# Editing a nanobody against a bacterial PIN domain-containing protein

Target, a bacterial PIN domain-containing protein: MNGIADTGFLVAFAARRDRFFPWAHALAERVEEPLLTCEPVLAEAAFHLRNSALVLRMLETGLVRVAFAIESHQSRLTALAKRYADQAPDLADLCLIRLSELHPKLPVITVDGDFRVYRRNGREAIPVIMPPGR

Starting binder, a 116-residue nanobody: EVQLVESGGGLVQAGGSLRLSCAASGSISNIFLEGWYRQAPGKQRVVVASIGKSRKGAYSNSVKGRFTISRDNAKNTVYLQMNSLKPEDTAVYYCWLQGDVAAEYWGQGTQVTVSS

Modelled complex:
């Protein structure tokens, strides 16, 4: 399978004490190509892990690939920020919504159920993969 | 429709061992991931162990080295071997299975109680 990586998945994959660590590692075995992501997600992951080198290694080993340029999508990201202002989305959330629009068959891999409130292309549900029971 | 049936729970002294089983029946077209959660009284469910394509288990830090997840494909059954049990391992243990695309299934849960 292939997919789009959210911050929570990267943290779960790298942090041995994360409650979803065993799920994230088992899921990574099913991934056949680097997961698509964006630089805001990498920055968030590095902050939560307190370890930038670990995130850079995710790029080096091919767990993830940056597949997004914010400046190329600035108008659409601004519109999404206005639409979802009540949700207070961070920049990573906005980028992931736009990535889902660009790759409609790829699920967003996340540990946070709050991502389910977002829509793409107007009213379309975003496909997600989450830990069971989330 | 998939049904998961857990067995093997019970009361055991600290330092002891138990083996949990989770038998799956019904129409399972694609198994993506399988594993075990546990929920201690008053606490959130946490993933204990997961097993994927390689059949190499992944474990939470609290159980690594003590617990082993394995799968018998012929019986469509997942096992959790629990060694060197501690009172902190006391919980309801749930098996789970993620199929293709957002499909997930849960067992009824089996109680494991570890006395000191």
């Amino acid at each position: 399978m292939n997919g789009i990586a959210d911050t929570g998945f990267l943290v779960a994959f790298a942090a041995r004490r994360d409650r979803f660590f065993p799920w994230a590692h088992a899921l990574a075995e099913r991934v056949e190509e680097p997961l698509l992501t964006c630089e805001p997600v990498l920055a968030e992951a590095a902050f939560h892990l307190r370890n930038s080198a670990l995130v850079l290694r995710m790029l080096e080993t091919g767990l993830v690939r940056v597949a997004f340029a914010i400046e190329s999508h600035q108008s659409r990201l601004t519109a999404l920020a206005k639409r979802y202002a009540d949700q207070a989305p961070d920049l990573a959330d906005l980028c992931l919504i736009r990535l889902s629009e660009l790759h409609p068959k790829l699920p967003v891999i996340t540990v946070d159920g709050d991502f389910r409130v977002y829509r793409r292309n107007g009213r379309e549900a975003i496909p997600v993969i989450m830990p069971p029971g989330r | 429709e998939v049904q998961l049936v857990e067995s093997g729970g019970g009361l055991v002294q600290a330092g002891g061992s138990l083996r949990l089983s989770c038998a799956a029946s019904g129409s399972i077209s694609n198994i993506f991931l399988e594993g075990w959660y546990r929920q201690a009284p008053g606490k959130q469910r946490v993933v204990v162990a997961s097993i994927g394509k390689s059949r190499k288990g992944a474990y939470s830090n609290s159980v690594k080295g003590r617990f082993t997840i394995s799968r018998d494909n012929a019986k469509n059954t997942v096992y959790l071997q629990m060694n060197s049990l501690k009172p902190e391992d006391t919980a309801v243990y749930y098996c789970w299975l993620q199929g293709d695309v957002a499909a997930e299934y849960w067992g009824q849960g089996t109680q494991v109680t570890v006395s000191s």

Every structure here was predicted, and every outcome was computed from those structures, with nothing measured. Residues are numbered sequentially along each chain, not by an antibody scheme.

The starting binder covered a helical stretch of the target from Pro22 to Arg30 and a loop near its C-terminus. In CDR1, Phe32 lay against target Met1, Leu27, Arg30 and Ile129, and Leu33 against Ala26 and Leu27. CDR2 met target Pro22, Glu29 and Arg30. Binder Tyr37, Trp96, Gln98, Glu104 and Trp106 gathered around target Pro132.

## Design 1: F32L+A58R+Y59F+Q98Y

F32L+A58R+Y59F+Q98Y was predicted to leave the stability of the complex about unchanged, so the starting binder remained the parent sequence. The nanobody nevertheless sat in a different pose. Its Leu32 met target Ala14 and Phe21, Arg58 touched target Gly62 instead of Pro22, and Phe59 had no persistent partner. Binder Gln98 had hydrogen-bonded to target Trp23 and the Met130 backbone, whereas Tyr98 bonded to Asn51 and leaned on Leu54. No single edit could be assigned the shift.

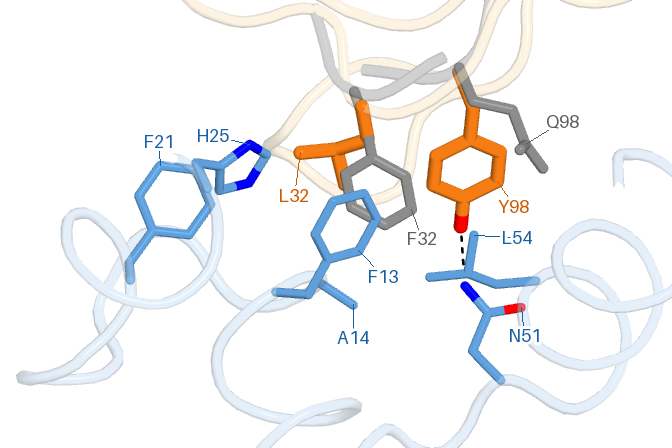
F32L and Q98Y near target Ala14, Phe21, Asn51 and Leu54, with the old binder laid onto the new pose, old side chains gray, new ones orange and target residues blue. The close-ups each come from a single predicted structure, whose polar contacts are dashed; a bond that most other predictions lack is treated as absent in the text.

## Design 2: A102G

A102G, in CDR3, was predicted to stabilize the complex and entered the parent sequence. Neither alanine nor glycine held a steady contact with the target, so the contacts did not explain the gain. Glycine may have let the loop adopt a more comfortable backbone shape.

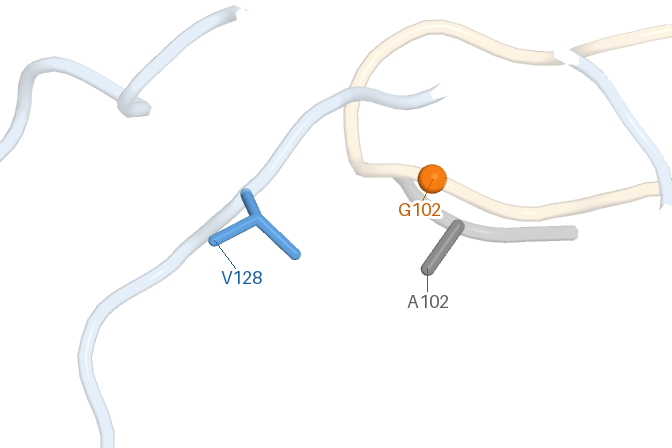
A102G near target Val128.

## Design 3: Y59R

The CDR2 edit Y59R was predicted to destabilize the complex severely and was dropped. Tyr59 had only grazed target Phe21 and Pro22, yet with arginine the binder could not be placed reliably. Such light contacts hardly accounted for the loss; the aromatic ring may have supported the nanobody's own structure.

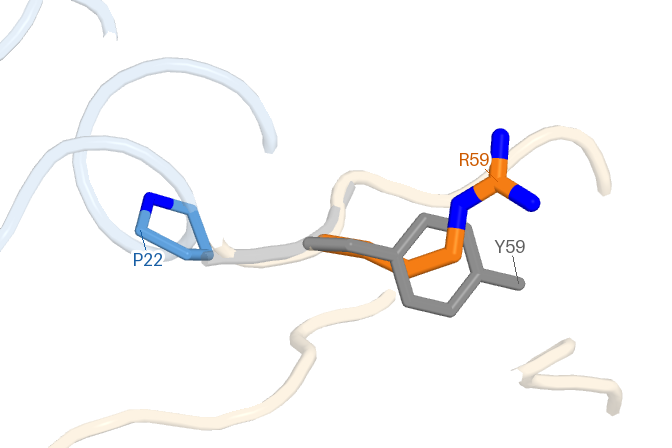
Y59R beside target Pro22.

## Design 4: F32V

F32V, in CDR1, was predicted to destabilize the complex and was not kept. In the parent sequence, Phe32 reached target Met1, Leu27 and Arg30. Val32 retained only Arg30, although binder Leu33 picked up target Trp23. Valine was probably too short to cover the nonpolar patch formed by Met1 and Leu27.

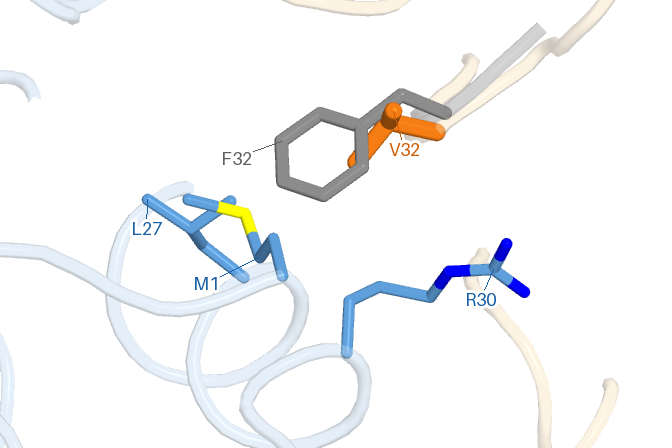
F32V with target Met1, Leu27 and Arg30.

## Design 5: F32S+L33I+Y59Q+Q98K

A large destabilization was predicted for F32S+L33I+Y59Q+Q98K, and the parent sequence stood. No dependable pose emerged. Serine removed the bulk that binder Phe32 had set against target Met1 and Leu27, and isoleucine reshaped the side chain facing Ala26. Lysine, unlike binder Gln98, could not accept a hydrogen bond from target Trp23. Any of these, or the loss of the binder's Tyr59 ring, could have contributed.

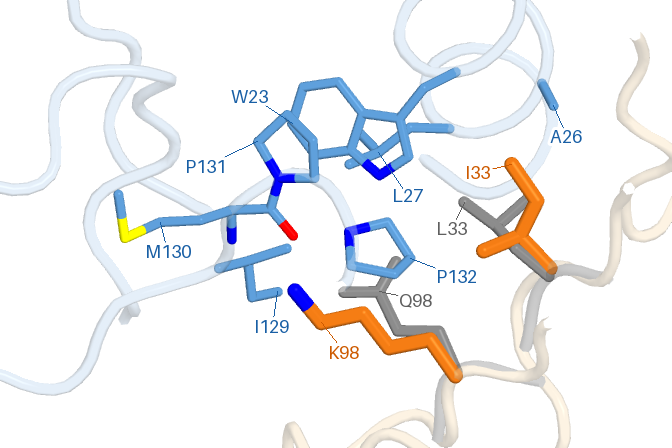
Q98K and L33I laid onto the parent's pose, near target Trp23, Ala26, Leu27, Met130 and Pro132.

## Design 6: A58D

With A58D in CDR2, the complex was predicted to be less stable, and the edit was discarded. Asp58 kept alanine's contact with target Pro22 and added His25, but it brought a negative charge close to target Glu29. Binder Tyr37 also lost its hydrogen bond to the target Pro132 backbone. Repulsion plausibly outweighed the extra packing.

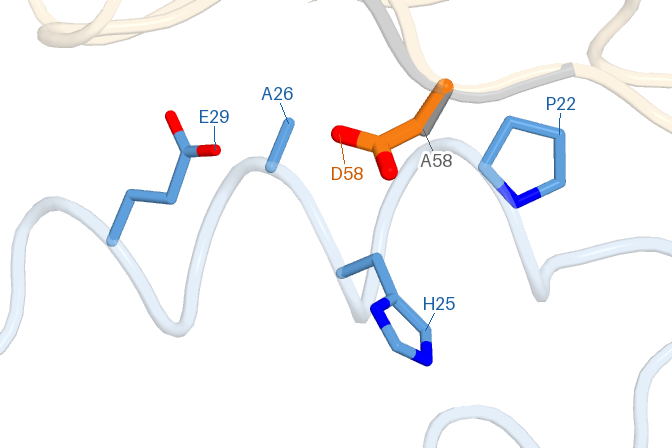
A58D with target Pro22, His25, Ala26 and Glu29.

## Design 7: G52N

G52N was predicted to destabilize the complex greatly and was not carried forward. Gly52 of CDR2 had lightly brushed target Ala26 and Glu29, and the asparagine design had no trustworthy placement. With the surrounding residues as they were, an added side chain may have crowded the target helix.

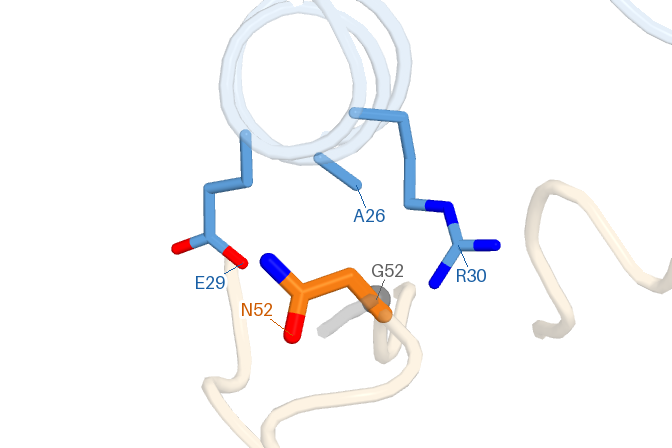
G52N laid onto the parent's pose, beside target Ala26, Glu29 and Arg30.

## Design 8: S50D

S50D brought a large predicted loss of stability, leaving the parent sequence in place. Ser50 of CDR2 had rested against target Pro22, while the aspartate design settled into no clear pose. A carboxylate is costly to strip of water, and the largely nonpolar surface of target Pro22, Trp23 and Ala26 probably offered little in return.

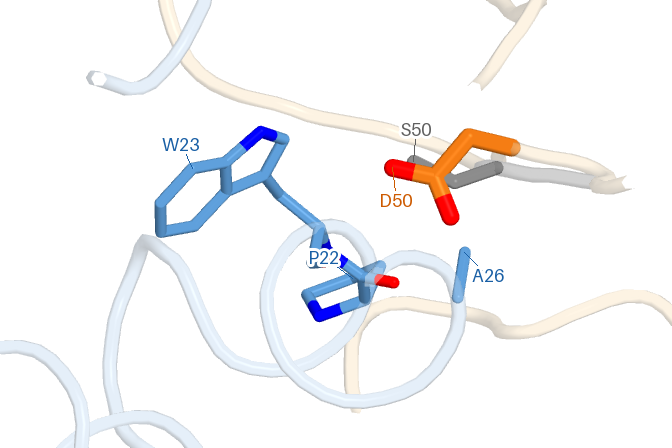
S50D laid onto the parent's pose, near target Pro22, Trp23 and Ala26.

## Design 9: D100S

D100S was predicted to be roughly neutral and was not adopted. Neither residue at this CDR3 position engaged the target consistently, which suggested that the charge mattered little to the interface.

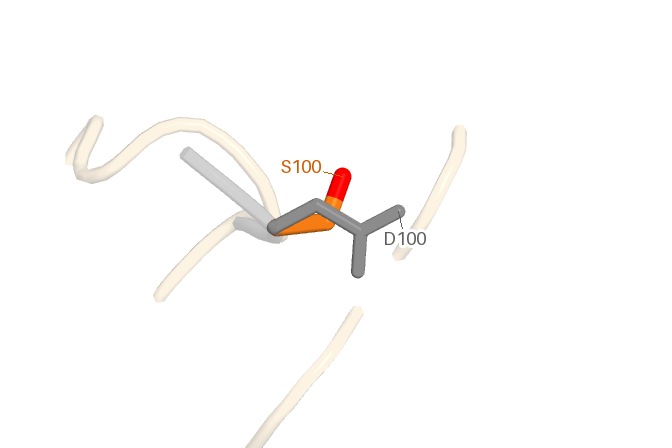
D100S, with no target residue close enough to draw.

## Design 10: F32L

F32L on its own was predicted to stabilize the complex greatly, and it joined A102G in the parent sequence. Leu32 preserved phenylalanine's contacts with target Met1, Leu27 and Arg30, and its backbone gained a hydrogen bond to Arg30. Elsewhere, binder Leu33 reached target Trp23, and binder Val101 met target Pro107 and Pro127.

Leucine apparently had the reach that valine lacked, while being less bulky than phenylalanine may have let the loops settle closer. The same edit had been part of Design 1, where it came with other edits and a different pose and showed no net benefit.

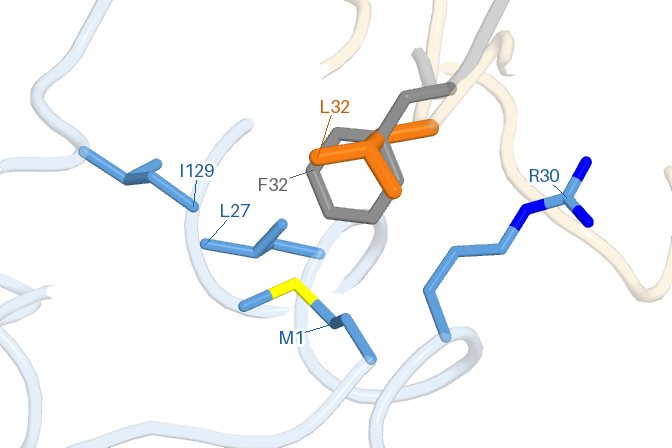
F32L with target Met1, Leu27, Arg30 and Ile129.

## Design 11: G52T

G52T was predicted to destabilize the complex sharply, and the parent sequence was retained. Binder Gly52 had skimmed target Ala26 and Glu29, but with threonine the binding arrangement was uncertain. As with asparagine, an otherwise unchanged CDR2 seemed unable to accommodate a side chain here.

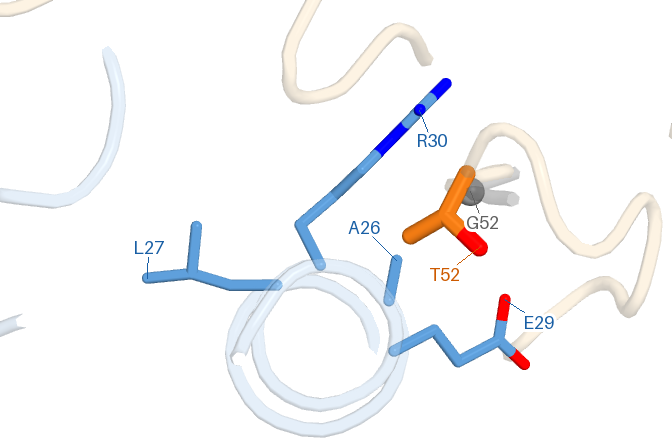
G52T laid onto the parent's pose, near target Ala26, Leu27, Glu29 and Arg30.

## Design 12: L32M+L33I+G52A+S54G

Predicted stability fell steeply with L32M+L33I+G52A+S54G, so the set was dropped. Without a reliable pose, only the former contacts offered clues. Binder Leu32 and Leu33 had together covered target Met1, Trp23, Ala26, Leu27 and Arg30, and binder Ser54 had hydrogen-bonded to target Glu29 through both backbone and side chain. The edits reshaped that packing, removed the hydroxyl and added a methyl at position 52, and their effects could not be separated.

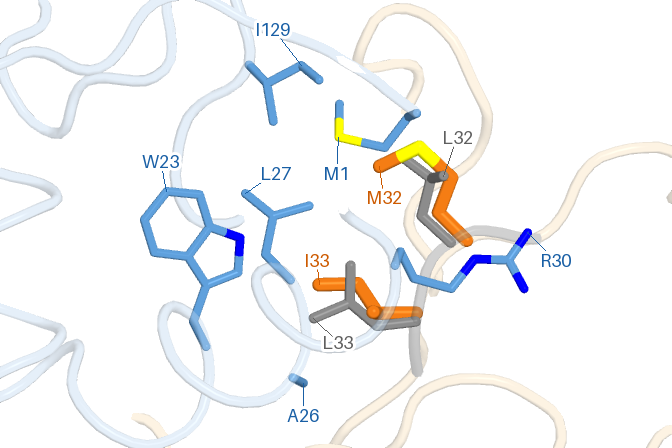
L32M and L33I with target Met1, Trp23, Ala26, Leu27, Arg30 and Ile129.

## Design 13: S50N+G52A+A58P+Y59I

S50N+G52A+A58P+Y59I, all in CDR2, was predicted to destabilize the complex heavily and was not kept. The binder's position was left unresolved. In the parent sequence, Ser50 and Ala58 had touched target Pro22, and the Tyr59 backbone had hydrogen-bonded to target Arg16. Proline may have distorted this strand, and asparagine may have suited the nonpolar surface poorly, but neither was tested alone.

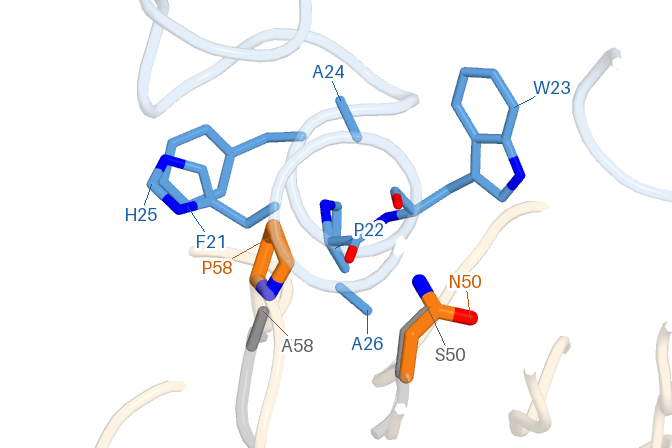
A58P and S50N laid onto the parent's pose, beside target Phe21 through Ala26.

## Design 14: E104N

The CDR3 edit E104N was predicted to destabilize the complex strongly, and the parent sequence stayed as it was. Asn104 still lay against target Pro132 but lost glutamate's hydrogen bond to the Gly133 backbone. Binder Gln98 also let go of Pro132, and binder Val101 of target Pro107 and Pro127. In this setting, the longer glutamate seemed to help hold CDR3 against the target.

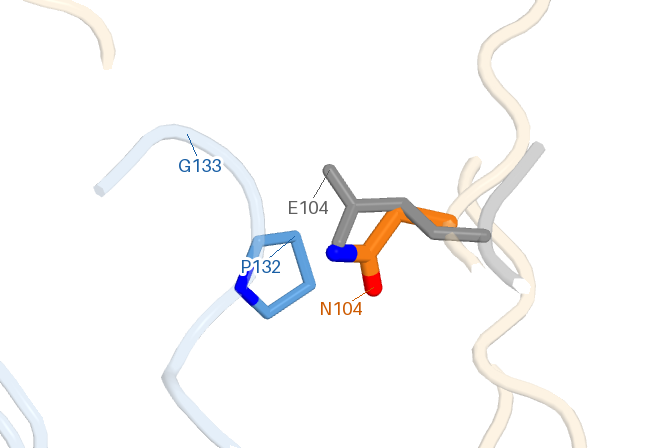
E104N beside target Pro132 and Gly133.

## Design 15: V101T

V101T lowered the predicted stability of the complex and was set aside. Val101 of CDR3 had nestled against target Pro107, Pro127 and Ile129, whereas Thr101 made no lasting contact. The two side chains have nearly the same shape, so the likely cause was swapping a methyl for a hydroxyl on a nonpolar patch.

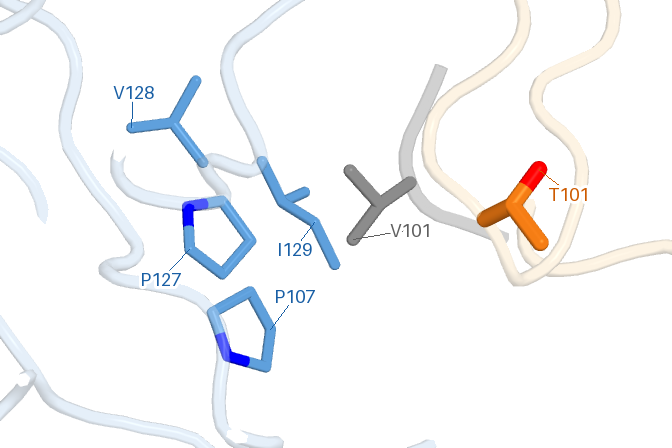
V101T with target Pro107, Pro127, Val128 and Ile129.

## Design 16: S50I+G52T+G57T+E104N

S50I+G52T+G57T+E104N was predicted to stabilize the complex, and the whole set passed into the parent sequence. Where binder Ser50 had touched target Pro22, Ile50 lay against Trp23 and Ala26. Binder Thr52 met target Arg30, Thr57 had no steady partner, and Asn104 kept target Pro132 without the bond to Gly133.

The wider interface rearranged too. Binder Lys56 reached target Glu29, Trp96 met target Trp23, and Asn61 hydrogen-bonded to the target Arg16 backbone. In exchange, binder Leu33 left Trp23, and binder Tyr37 and Gln44 lost their respective hydrogen bonds to target Pro132 and Arg19.

G52T and E104N had each been strongly destabilizing in predictions of the single edits, so their effects depended on context. Nonpolar packing by Ile50 may have reseated the binder and made room for Thr52, but no design isolated S50I or G57T.

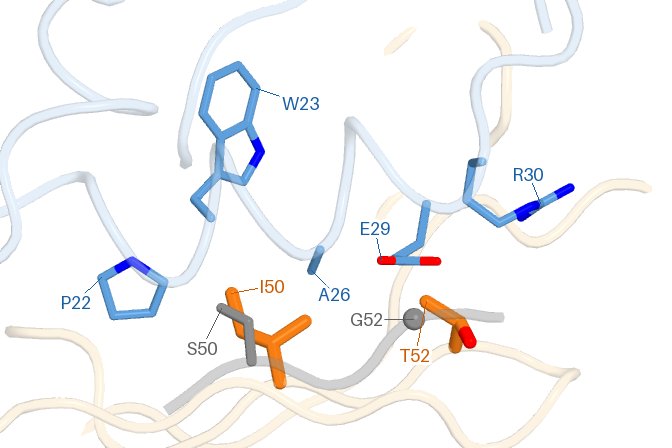
S50I and G52T with target Pro22, Trp23, Ala26, Glu29 and Arg30.

## Design 17: N30G

N30G, in CDR1, made essentially no difference to predicted stability and was not adopted. Neither Asn30 nor Gly30 stayed in contact with the target. Binder Gln44 regained its hydrogen bond to target Arg19 without evident benefit.

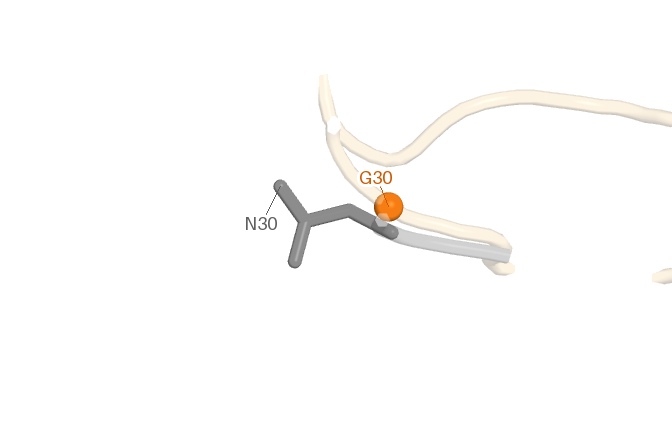
N30G, with no target residue near enough to show.

## The resulting binder

Design 16 was the best overall, carrying F32L+S50I+G52T+G57T+A102G+E104N. Its complex was predicted to be far more stable than the starting one, and its interface was modelled with confidence.

Final sequence: EVQLVESGGGLVQAGGSLRLSCAASGSISNILLEGWYRQAPGKQRVVVAIITKSRKTAYSNSVKGRFTISRDNAKNTVYLQMNSLKPEDTAVYYCWLQGDVGANYWGQGTQVTVSS

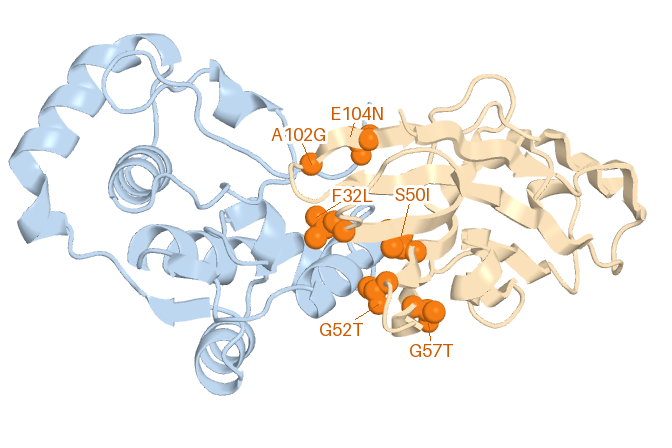
The whole final complex, with the target pale blue, the binder pale orange and side chains that differ from the start as orange spheres.

## What this target wants from a binder

The predictions favored nonpolar side chains of suitable size along the target helix. The clearest case was leucine at binder position 32, covering target Met1, Leu27 and Ile129 while its backbone bonded to Arg30. Binder Leu33 and Ile50 extended that cover over Ala26 and Trp23, and binder Val47 and Ala58 lay against Pro22.

At the target's C-terminal loop, the favored design surrounded Pro132 with aromatic binder residues Tyr37, Trp96 and Trp106, while binder Gln98 hydrogen-bonded to target Trp23 and the Met130 backbone. None of these was edited alone, so their importance was inferred from contacts. Elsewhere in CDR3, the predictions preferred valine to threonine at 101 and glycine to alanine at 102. They were indifferent to the edits tried at binder positions 30 and 100.

The predictions disfavored aspartate at binder positions 50 and 58, the shorter valine at 32 and arginine in place of Tyr59. They also penalized lone replacements of Gly52 or Glu104. Thr52 and Asn104 were favored only as a set with Ile50 and Thr57, so these positions are best judged together.